# Editing a nanobody against a VOC domain protein

The target was a protein from Gammaproteobacteria containing a VOC (vicinal oxygen chelate) domain. The binding site spread across several strands and their neighboring loops, mixing acidic side chains with hydrophobic ones.

Target sequence: MHLDHTVVPSHDSQHAAAFYEDILGLENLGYYSPFYAVAVDDYLKLLFINKDQVDSRHYAFIVSEQEYERIFNRIKSNPTIDFGDSPSDRHNKQIYHSDKRTGFYFDDDDGHILEVIKIEH

The binder was a 117-residue nanobody, numbered here sequentially along its chain.

Starting sequence: QVQLQESGGGLVQPGGSLRLSCAASGSTFSGHNAGWYRQAPGKQREPVAISLAGGSTIYAEPVKGRFTISRDNAQNKVYLQMNSLKPEDTAVYYCWLYLKSVQGKSWGQGTQVTVSS

Folding the sequences together gives this model.
Amino acid sequence: MHLDHTVVPSHDSQHAAAFYEDILGLENLGYYSPFYAVAVDDYLKLLFINKDQVDSRHYAFIVSEQEYERIFNRIKSNPTIDFGDSPSDRHNKQIYHSDKRTGFYFDDDDGHILEVIKIEH
Amino acid sequence: QVQLQESGGGLVQPGGSLRLSCAASGSTFSGHNAGWYRQAPGKQREPVAISLAGGSTIYAEPVKGRFTISRDNAQNKVYLQMNSLKPEDTAVYYCWLYLKSVQGKSWGQGTQVTVSS
Repeated sequence: MHLDHTVVPSHDSQHAAAFYEDILGLENLGYYSPFYAVAVDDYLKLLFINKDQVDSRHYAFIVSEQEYERIFNRIKSNPTIDFGDSPSDRHNKQIYHSDKRTGFYFDDDDGHILEVIKIEH
Repeated sequence: QVQLQESGGGLVQPGGSLRLSCAASGSTFSGHNAGWYRQAPGKQREPVAISLAGGSTIYAEPVKGRFTISRDNAQNKVYLQMNSLKPEDTAVYYCWLYLKSVQGKSWGQGTQVTVSS
């Protein structure tokens, strides 16, 4: 079983797709009415849709070592994005290490909590 | 260098069918997202269909139910089966391959599709 897609509410779906492309390096698939879409992996799409009310959601991404370094470097060099080591403190500029996982949390521009995880071997 | 070459375009009557083919060299469709765009005269290039590497697809609304994207990874090709063709489908059709290494698409040269009575 593979999840084919999930809908992500956004205040500006075009901007949201660009943010995930620019920060996480996800492929921007463009506009497929009423959605702006990005590819997460070989199977999963995120479908951003404009909404007036956006409840915060949480998305966690397991990434390769090389992807982790690229994403983390983009976040560290972006003064508008904070990060942290827990879902409750995404601003303390710390990363976590737990049970062969290294990761961090940050917010997108819609208030969704994004988590980036690499697996230690 | 990645190179893509489309084929299978031509003149067809309304209601007819065509199958476009896209061959790749310098990279593979296996493991990469690929798709088709089209451009009608005087219009912007617009998306038609996408195939993710794992087989997930998405279609533009005007072609949904009429067009089918497919892959032959063994022959390193992607296809667009176009059924129930309409005059508004007249365009140059471009295939593309997304290269994660440069975070960008590689494009073909295009093949003309003309739907006319």

At the outset, the binder's CDR2 supplied most of the contacts, meeting the target's Leu29 and Tyr32 and the stretch from Asp42 to Lys45. CDR1 and CDR3 both reached the target's Glu27.

All structures and outcomes here were computed, and none was measured in the lab. Each variant was built on the best design so far, called the reference, and compared with it.

## Gly54Lys

I'd call Gly54Lys a heavy loser for predicted binding. In the reference, this CDR2 glycine made a backbone-to-backbone hydrogen bond with the target's Asp42. A lysine beside an aspartate sounds attractive, but the variant could not be placed reliably on the target. Glycine can adopt backbone angles that strain other residues, and the loop may have depended on that freedom.

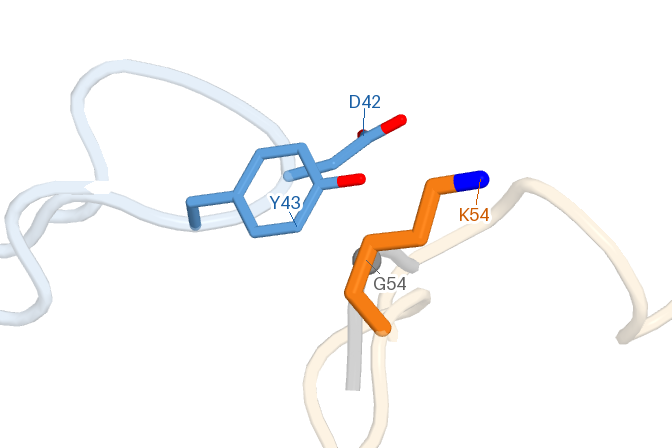
Gly54Lys beside the target's Asp42 and Tyr43, with the old side chain in gray, the new one in orange and target residues in blue. These views use one predicted model apiece and draw its polar contacts as dashes; the text goes by what most predictions agree on, which may be fewer bonds.

## Ile50Phe

Adding Ile50Phe to the binder made essentially no difference to predicted binding. The CDR2 isoleucine rested against the target's Leu29 and Tyr32, and phenylalanine met the same residues. This hydrophobic patch apparently had room for a ring but offered no reward for it, so isoleucine stayed.

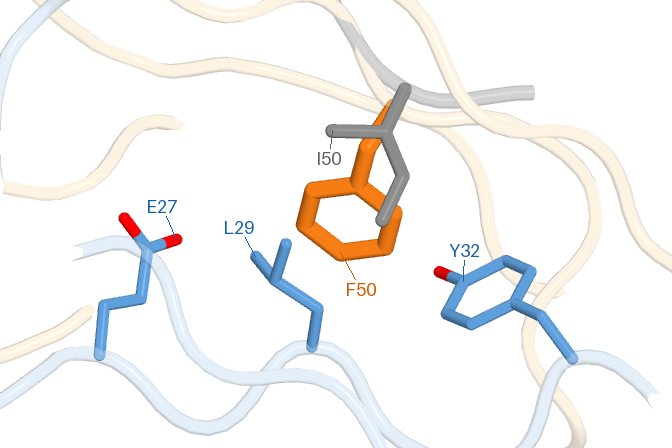
Ile50Phe with the target's Glu27, Leu29 and Tyr32.

## Gln103Glu

The modeled complex suggested that Gln103Glu tightened binding. The CDR3 glutamine had only grazed the target's Gly25. Glutamate settled against Gly25 and Arg70 and formed salt bridges with Arg70 and Arg74, both on a target helix. Since the two side chains are nearly the same shape, the new negative charge was the likely source of the gain. This variant became the reference.

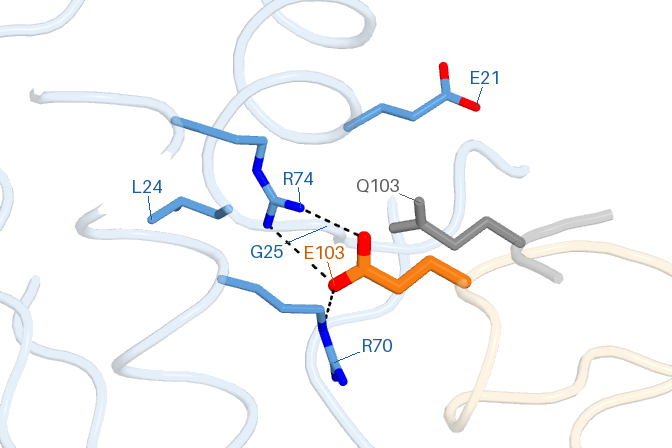
Gln103Glu among the target's Leu24, Gly25, Arg70 and Arg74.

## Ala53Glu

In the Ala53Glu variant, the predicted interaction was greatly weakened. The small CDR2 alanine had sat directly against the target's Asp42, and with glutamate there, no dependable binding arrangement emerged. The substitution that suited an arginine-rich spot probably brought like charges together here, though its extra bulk could also have mattered.

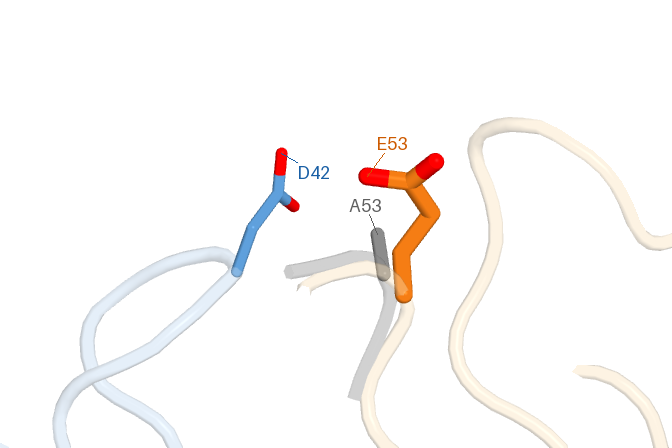
Ala53Glu next to the target's Asp42.

## Tyr98Asp

Tyr98Asp was another clear loser for predicted binding, and by a wide margin. The CDR3 tyrosine had lain against the target's Glu27 and hydrogen bonded to the backbone of Gly25. The aspartate variant had no trustworthy bound structure. Removing a broad ring and putting a negative charge near Glu27 were both plausible causes.

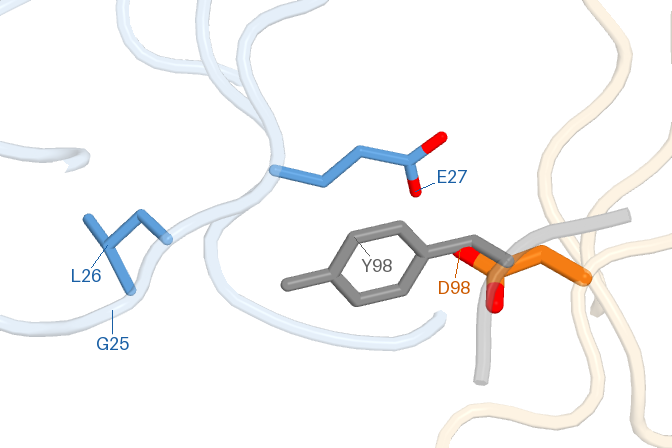
Tyr98Asp near the target's Gly25, Leu26 and Glu27.

## Tyr98Trp

Adding Tyr98Trp was predicted to make binding tighter. Tryptophan gave up the hydrogen bond to the target's Gly25, but kept the contact with Glu27 and extended onto Leu26. Together with the aspartate result, this suggested that broad aromatic coverage mattered more here than that hydrogen bond. Trp98 joined Glu103 in the reference.

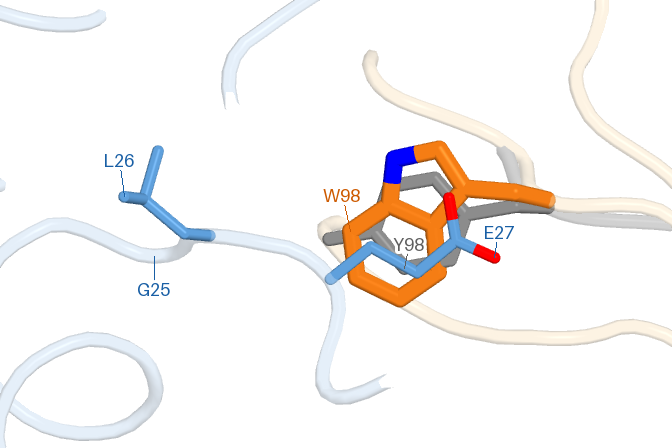
Tyr98Trp alongside the target's Gly25, Leu26 and Glu27.

## Ile50Val

According to the modeled complex, Ile50Val tightened binding. Isoleucine had touched the target's Leu29 and Tyr32, whereas the shorter valine touched only Leu29. The contacts did not explain the gain, and simple crowding was an unconvincing answer because the larger phenylalanine had been tolerated. Val50 was carried forward.

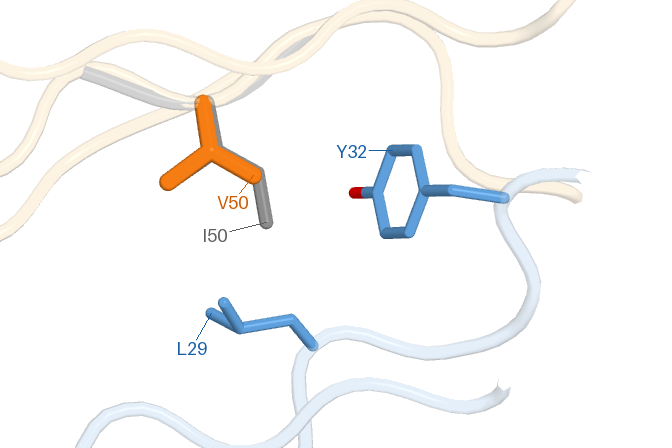
Ile50Val facing the target's Leu29 and Tyr32.

## Gly54Pro

In the Gly54Pro variant, predicted binding was much weaker. Proline leaned on the target's Asp42 and Tyr43, but the backbone hydrogen bond to Asp42 disappeared. The binder's Leu52 also lost touch with those same residues, and its Asn33 lost a hydrogen bond to the backbone of the target's Asp41. Proline's rigid ring and missing amide hydrogen probably made it a poor stand-in for glycine. The reference was unchanged.

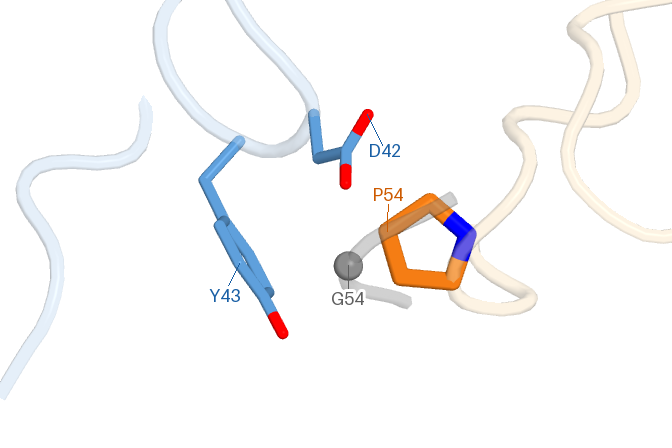
Gly54Pro by the target's Asp42 and Tyr43.

## Gly54Leu

I'd also call Gly54Leu a major loser for predicted binding. Like proline, leucine traded the backbone hydrogen bond for contact with the target's Asp42 and Tyr43. The binder's Leu52 again left those residues, and its Asn33 lost the bond to Asp41 while gaining contact with the target's Glu27.

Leucine has an ordinary backbone, so the trouble went beyond proline's peculiarities. With charged, cyclic and hydrophobic replacements all faring badly, the simplest inference was that this close approach needed a residue with no side chain.

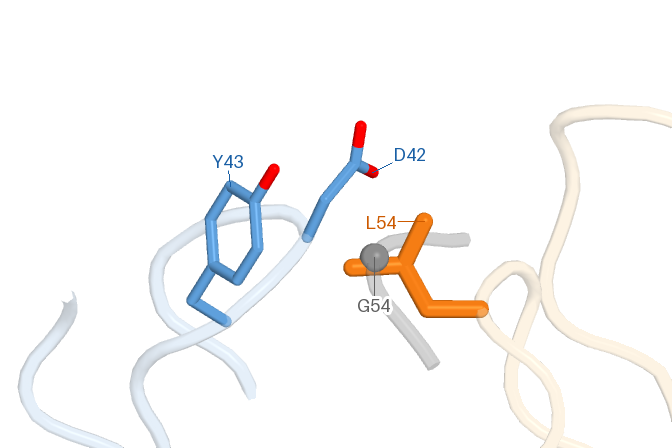
Gly54Leu by the target's Asp42 and Tyr43.

## Ile58Tyr

Adding Ile58Tyr left predicted binding about the same. The CDR2 isoleucine touched the target's Tyr32 and Lys45, and tyrosine reached Leu47 as well. Elsewhere, the binder's Tyr37 gained a hydrogen bond to the backbone of the target's Leu29, while the binder's Pro47 and Ala60 met the target's Tyr31 and Tyr32, respectively. These added contacts brought no clear benefit, for reasons that were not apparent, and Ile58 stayed.

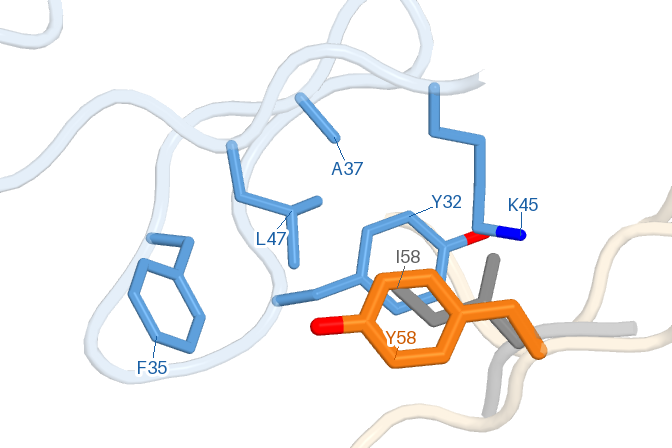
Ile58Tyr among the target's Tyr32, Phe35, Ala37, Lys45 and Leu47.

## Gly55Tyr

The model suggested that Gly55Tyr loosened binding, though less severely than the edits at position 54. This CDR2 glycine had just brushed the target's Asp42, and tyrosine found no consistent partner. With so little direct contact at stake, the cost may have come from altering the loop's preferred shape. Glycine was retained.

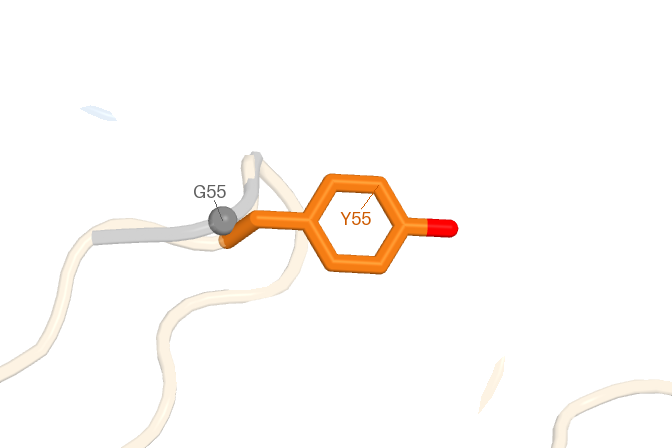
Gly55Tyr, with no target residue close enough to be drawn.

## Asn33Asp

In the Asn33Asp variant, the predicted interaction was sharply weakened. The CDR1 asparagine had hydrogen bonded to the target's Glu27 and to the backbone of Asp41, while the aspartate variant could not be docked with any certainty. Aspartate is almost the same size, but replaces a hydrogen-bond donor with a negative charge. That was probably a bad exchange in such acidic surroundings.

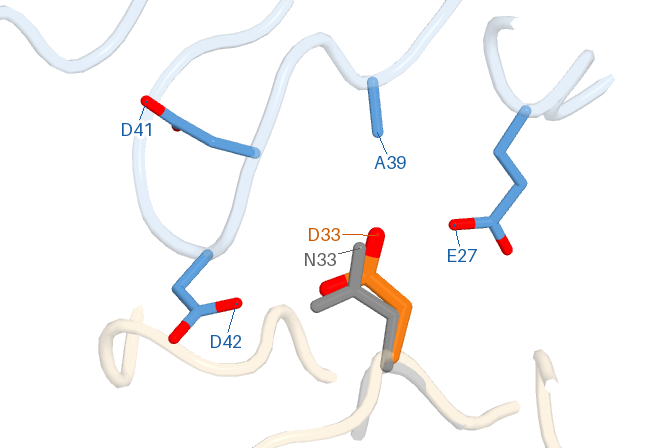
Asn33Asp laid onto the earlier design's pose, near the target's Glu27, Ala39, Asp41 and Asp42.

## Val50Phe + Ile58Lys

I'd count Val50Phe + Ile58Lys as a big loser for predicted binding. In the reference, Val50 touched the target's Leu29, and Ile58 touched Tyr32 and Lys45. The double variant yielded no reliable complex. Lysine was a natural suspect, since it would bring a positive charge near the target's Lys45, and Phe50 had been tolerated in an earlier design. However, this pair also gave up the favorable valine, so the blame could not be assigned to either edit alone.

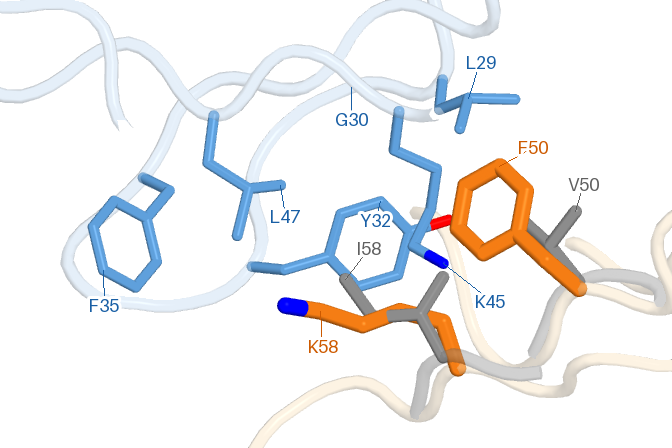
Val50Phe + Ile58Lys laid onto the earlier design's pose, with the target's Leu29, Tyr32, Lys45 and Leu47.

## Leu52Ser + Ala53Pro

Adding Leu52Ser + Ala53Pro was predicted to make binding far weaker. The CDR2 leucine had spanned the target's Asp42, Tyr43 and Lys45, whereas serine only skimmed Asp42. Proline kept alanine's contact with Asp42. The binder's Asn33 gained contact with the target's Glu27 but lost its bond to the Asp41 backbone. Lost hydrophobic coverage, a stiffened loop or both could have been responsible, and neither edit was kept.

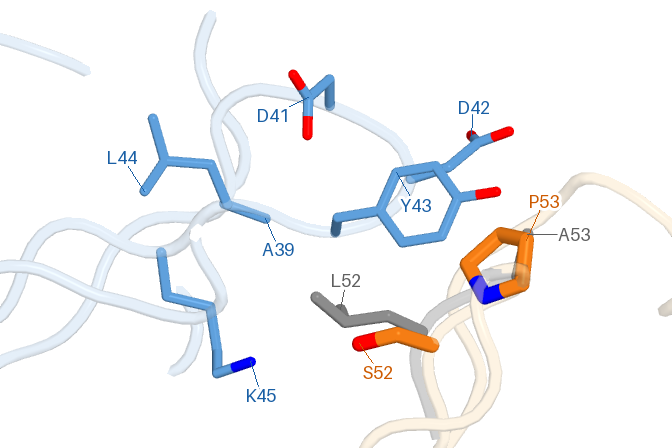
Leu52Ser + Ala53Pro along the target's Asp41, Asp42, Tyr43, Leu44 and Lys45.

## Ile58Met + Trp96Asn

The modeled complex indicated that Ile58Met + Trp96Asn tightened binding. Methionine kept isoleucine's contacts with the target's Tyr32 and Lys45 and added Leu47. In CDR3, Trp96 had rested on the target's Glu27, which the smaller asparagine hardly reached.

Elsewhere, the binder's Tyr37 hydrogen bonded to the target's Leu29 backbone, its Pro47 met Tyr31, and its Val50 gained contact with Tyr32. The binder's Asn33 lost its bond to Asp41, so that bond appeared dispensable.

A flexible methionine may have fitted the patch well, or removing tryptophan may have let the surfaces settle together. Tyr58 had produced similar contacts without a gain, and neither edit was tried alone, so the credit remained with the pair. Both entered the reference.

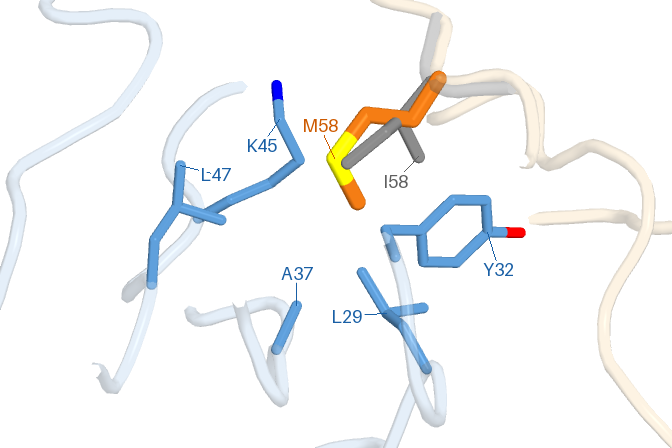
Ile58Met with the target's Leu29, Tyr32, Ala37, Lys45 and Leu47.

## Tyr59Val

In the Tyr59Val variant, the predicted interaction was preserved. Both the old and new CDR2 side chains made only glancing contact with the target's Tyr32, although the binder's neighboring Ala60 now touched it. Position 59 seemed to contribute little directly, and the reference kept its tyrosine.

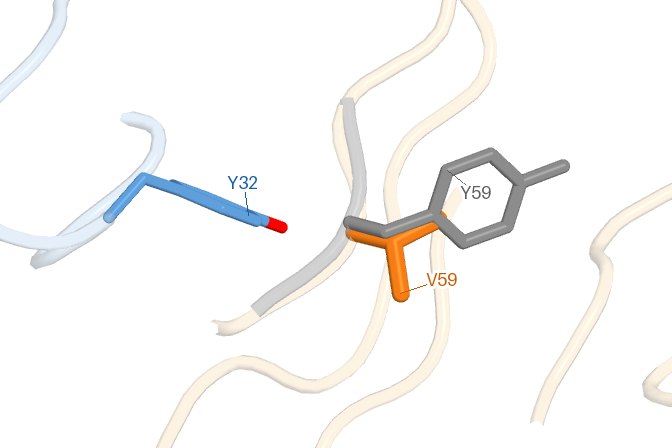
Tyr59Val near the target's Tyr32.

## The final design and the target's preferences

The best design combined Ile50Val + Ile58Met + Trp96Asn + Tyr98Trp + Gln103Glu. Its predicted binding was far better than that of the starting nanobody, and its interface was modeled with confidence.

Final sequence: QVQLQESGGGLVQPGGSLRLSCAASGSTFSGHNAGWYRQAPGKQREPVAVSLAGGSTMYAEPVKGRFTISRDNAQNKVYLQMNSLKPEDTAVYYCNLWLKSVEGKSWGQGTQVTVSS

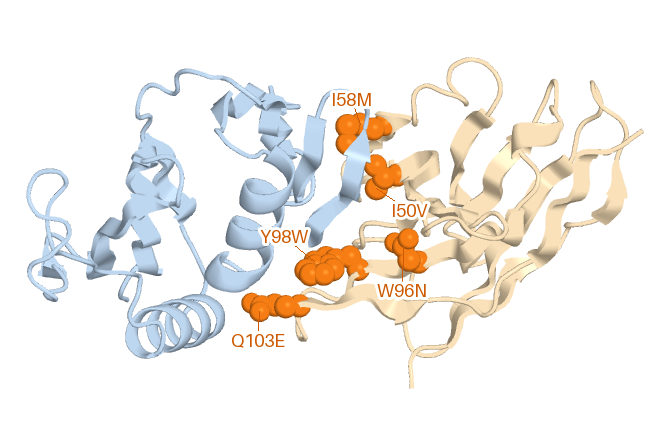
The whole final complex, with the target in pale blue, the binder in pale orange and side chains that differ from the start as orange spheres.

Against the target's Asp42 loop, the predictions favored the original compact CDR2: Leu52 for coverage, a small Ala53, and glycines at 54 and 55. The binder's Ser56 added hydrogen bonds to the target's Asp4 and Lys45. On the patch around the target's Leu29, Tyr32 and Leu47, they favored valine at 50 and methionine at 58, the latter together with Asn96. The framework's Tyr37 and Pro47 supported this side of the interface.

Near the target's Glu27, the predictions favored a neutral hydrogen-bond donor at binder position 33 and a large aromatic at 98. An acid at 103 suited the target's Arg70 and Arg74. The binder's Lys100 and Lys105 formed salt bridges with the target's Glu67 and Glu27, respectively, though neither lysine was tested by an edit.

The predictions argued against acids at binder positions 33, 53 and 98, all of which faced acidic target residues, and against replacing the CDR2 glycines, especially Gly54. Larger rings at 50 or 58 earned nothing on their own. Overall, they favored matching each charge to its immediate neighbors while leaving the shape of the CDR2 loop intact.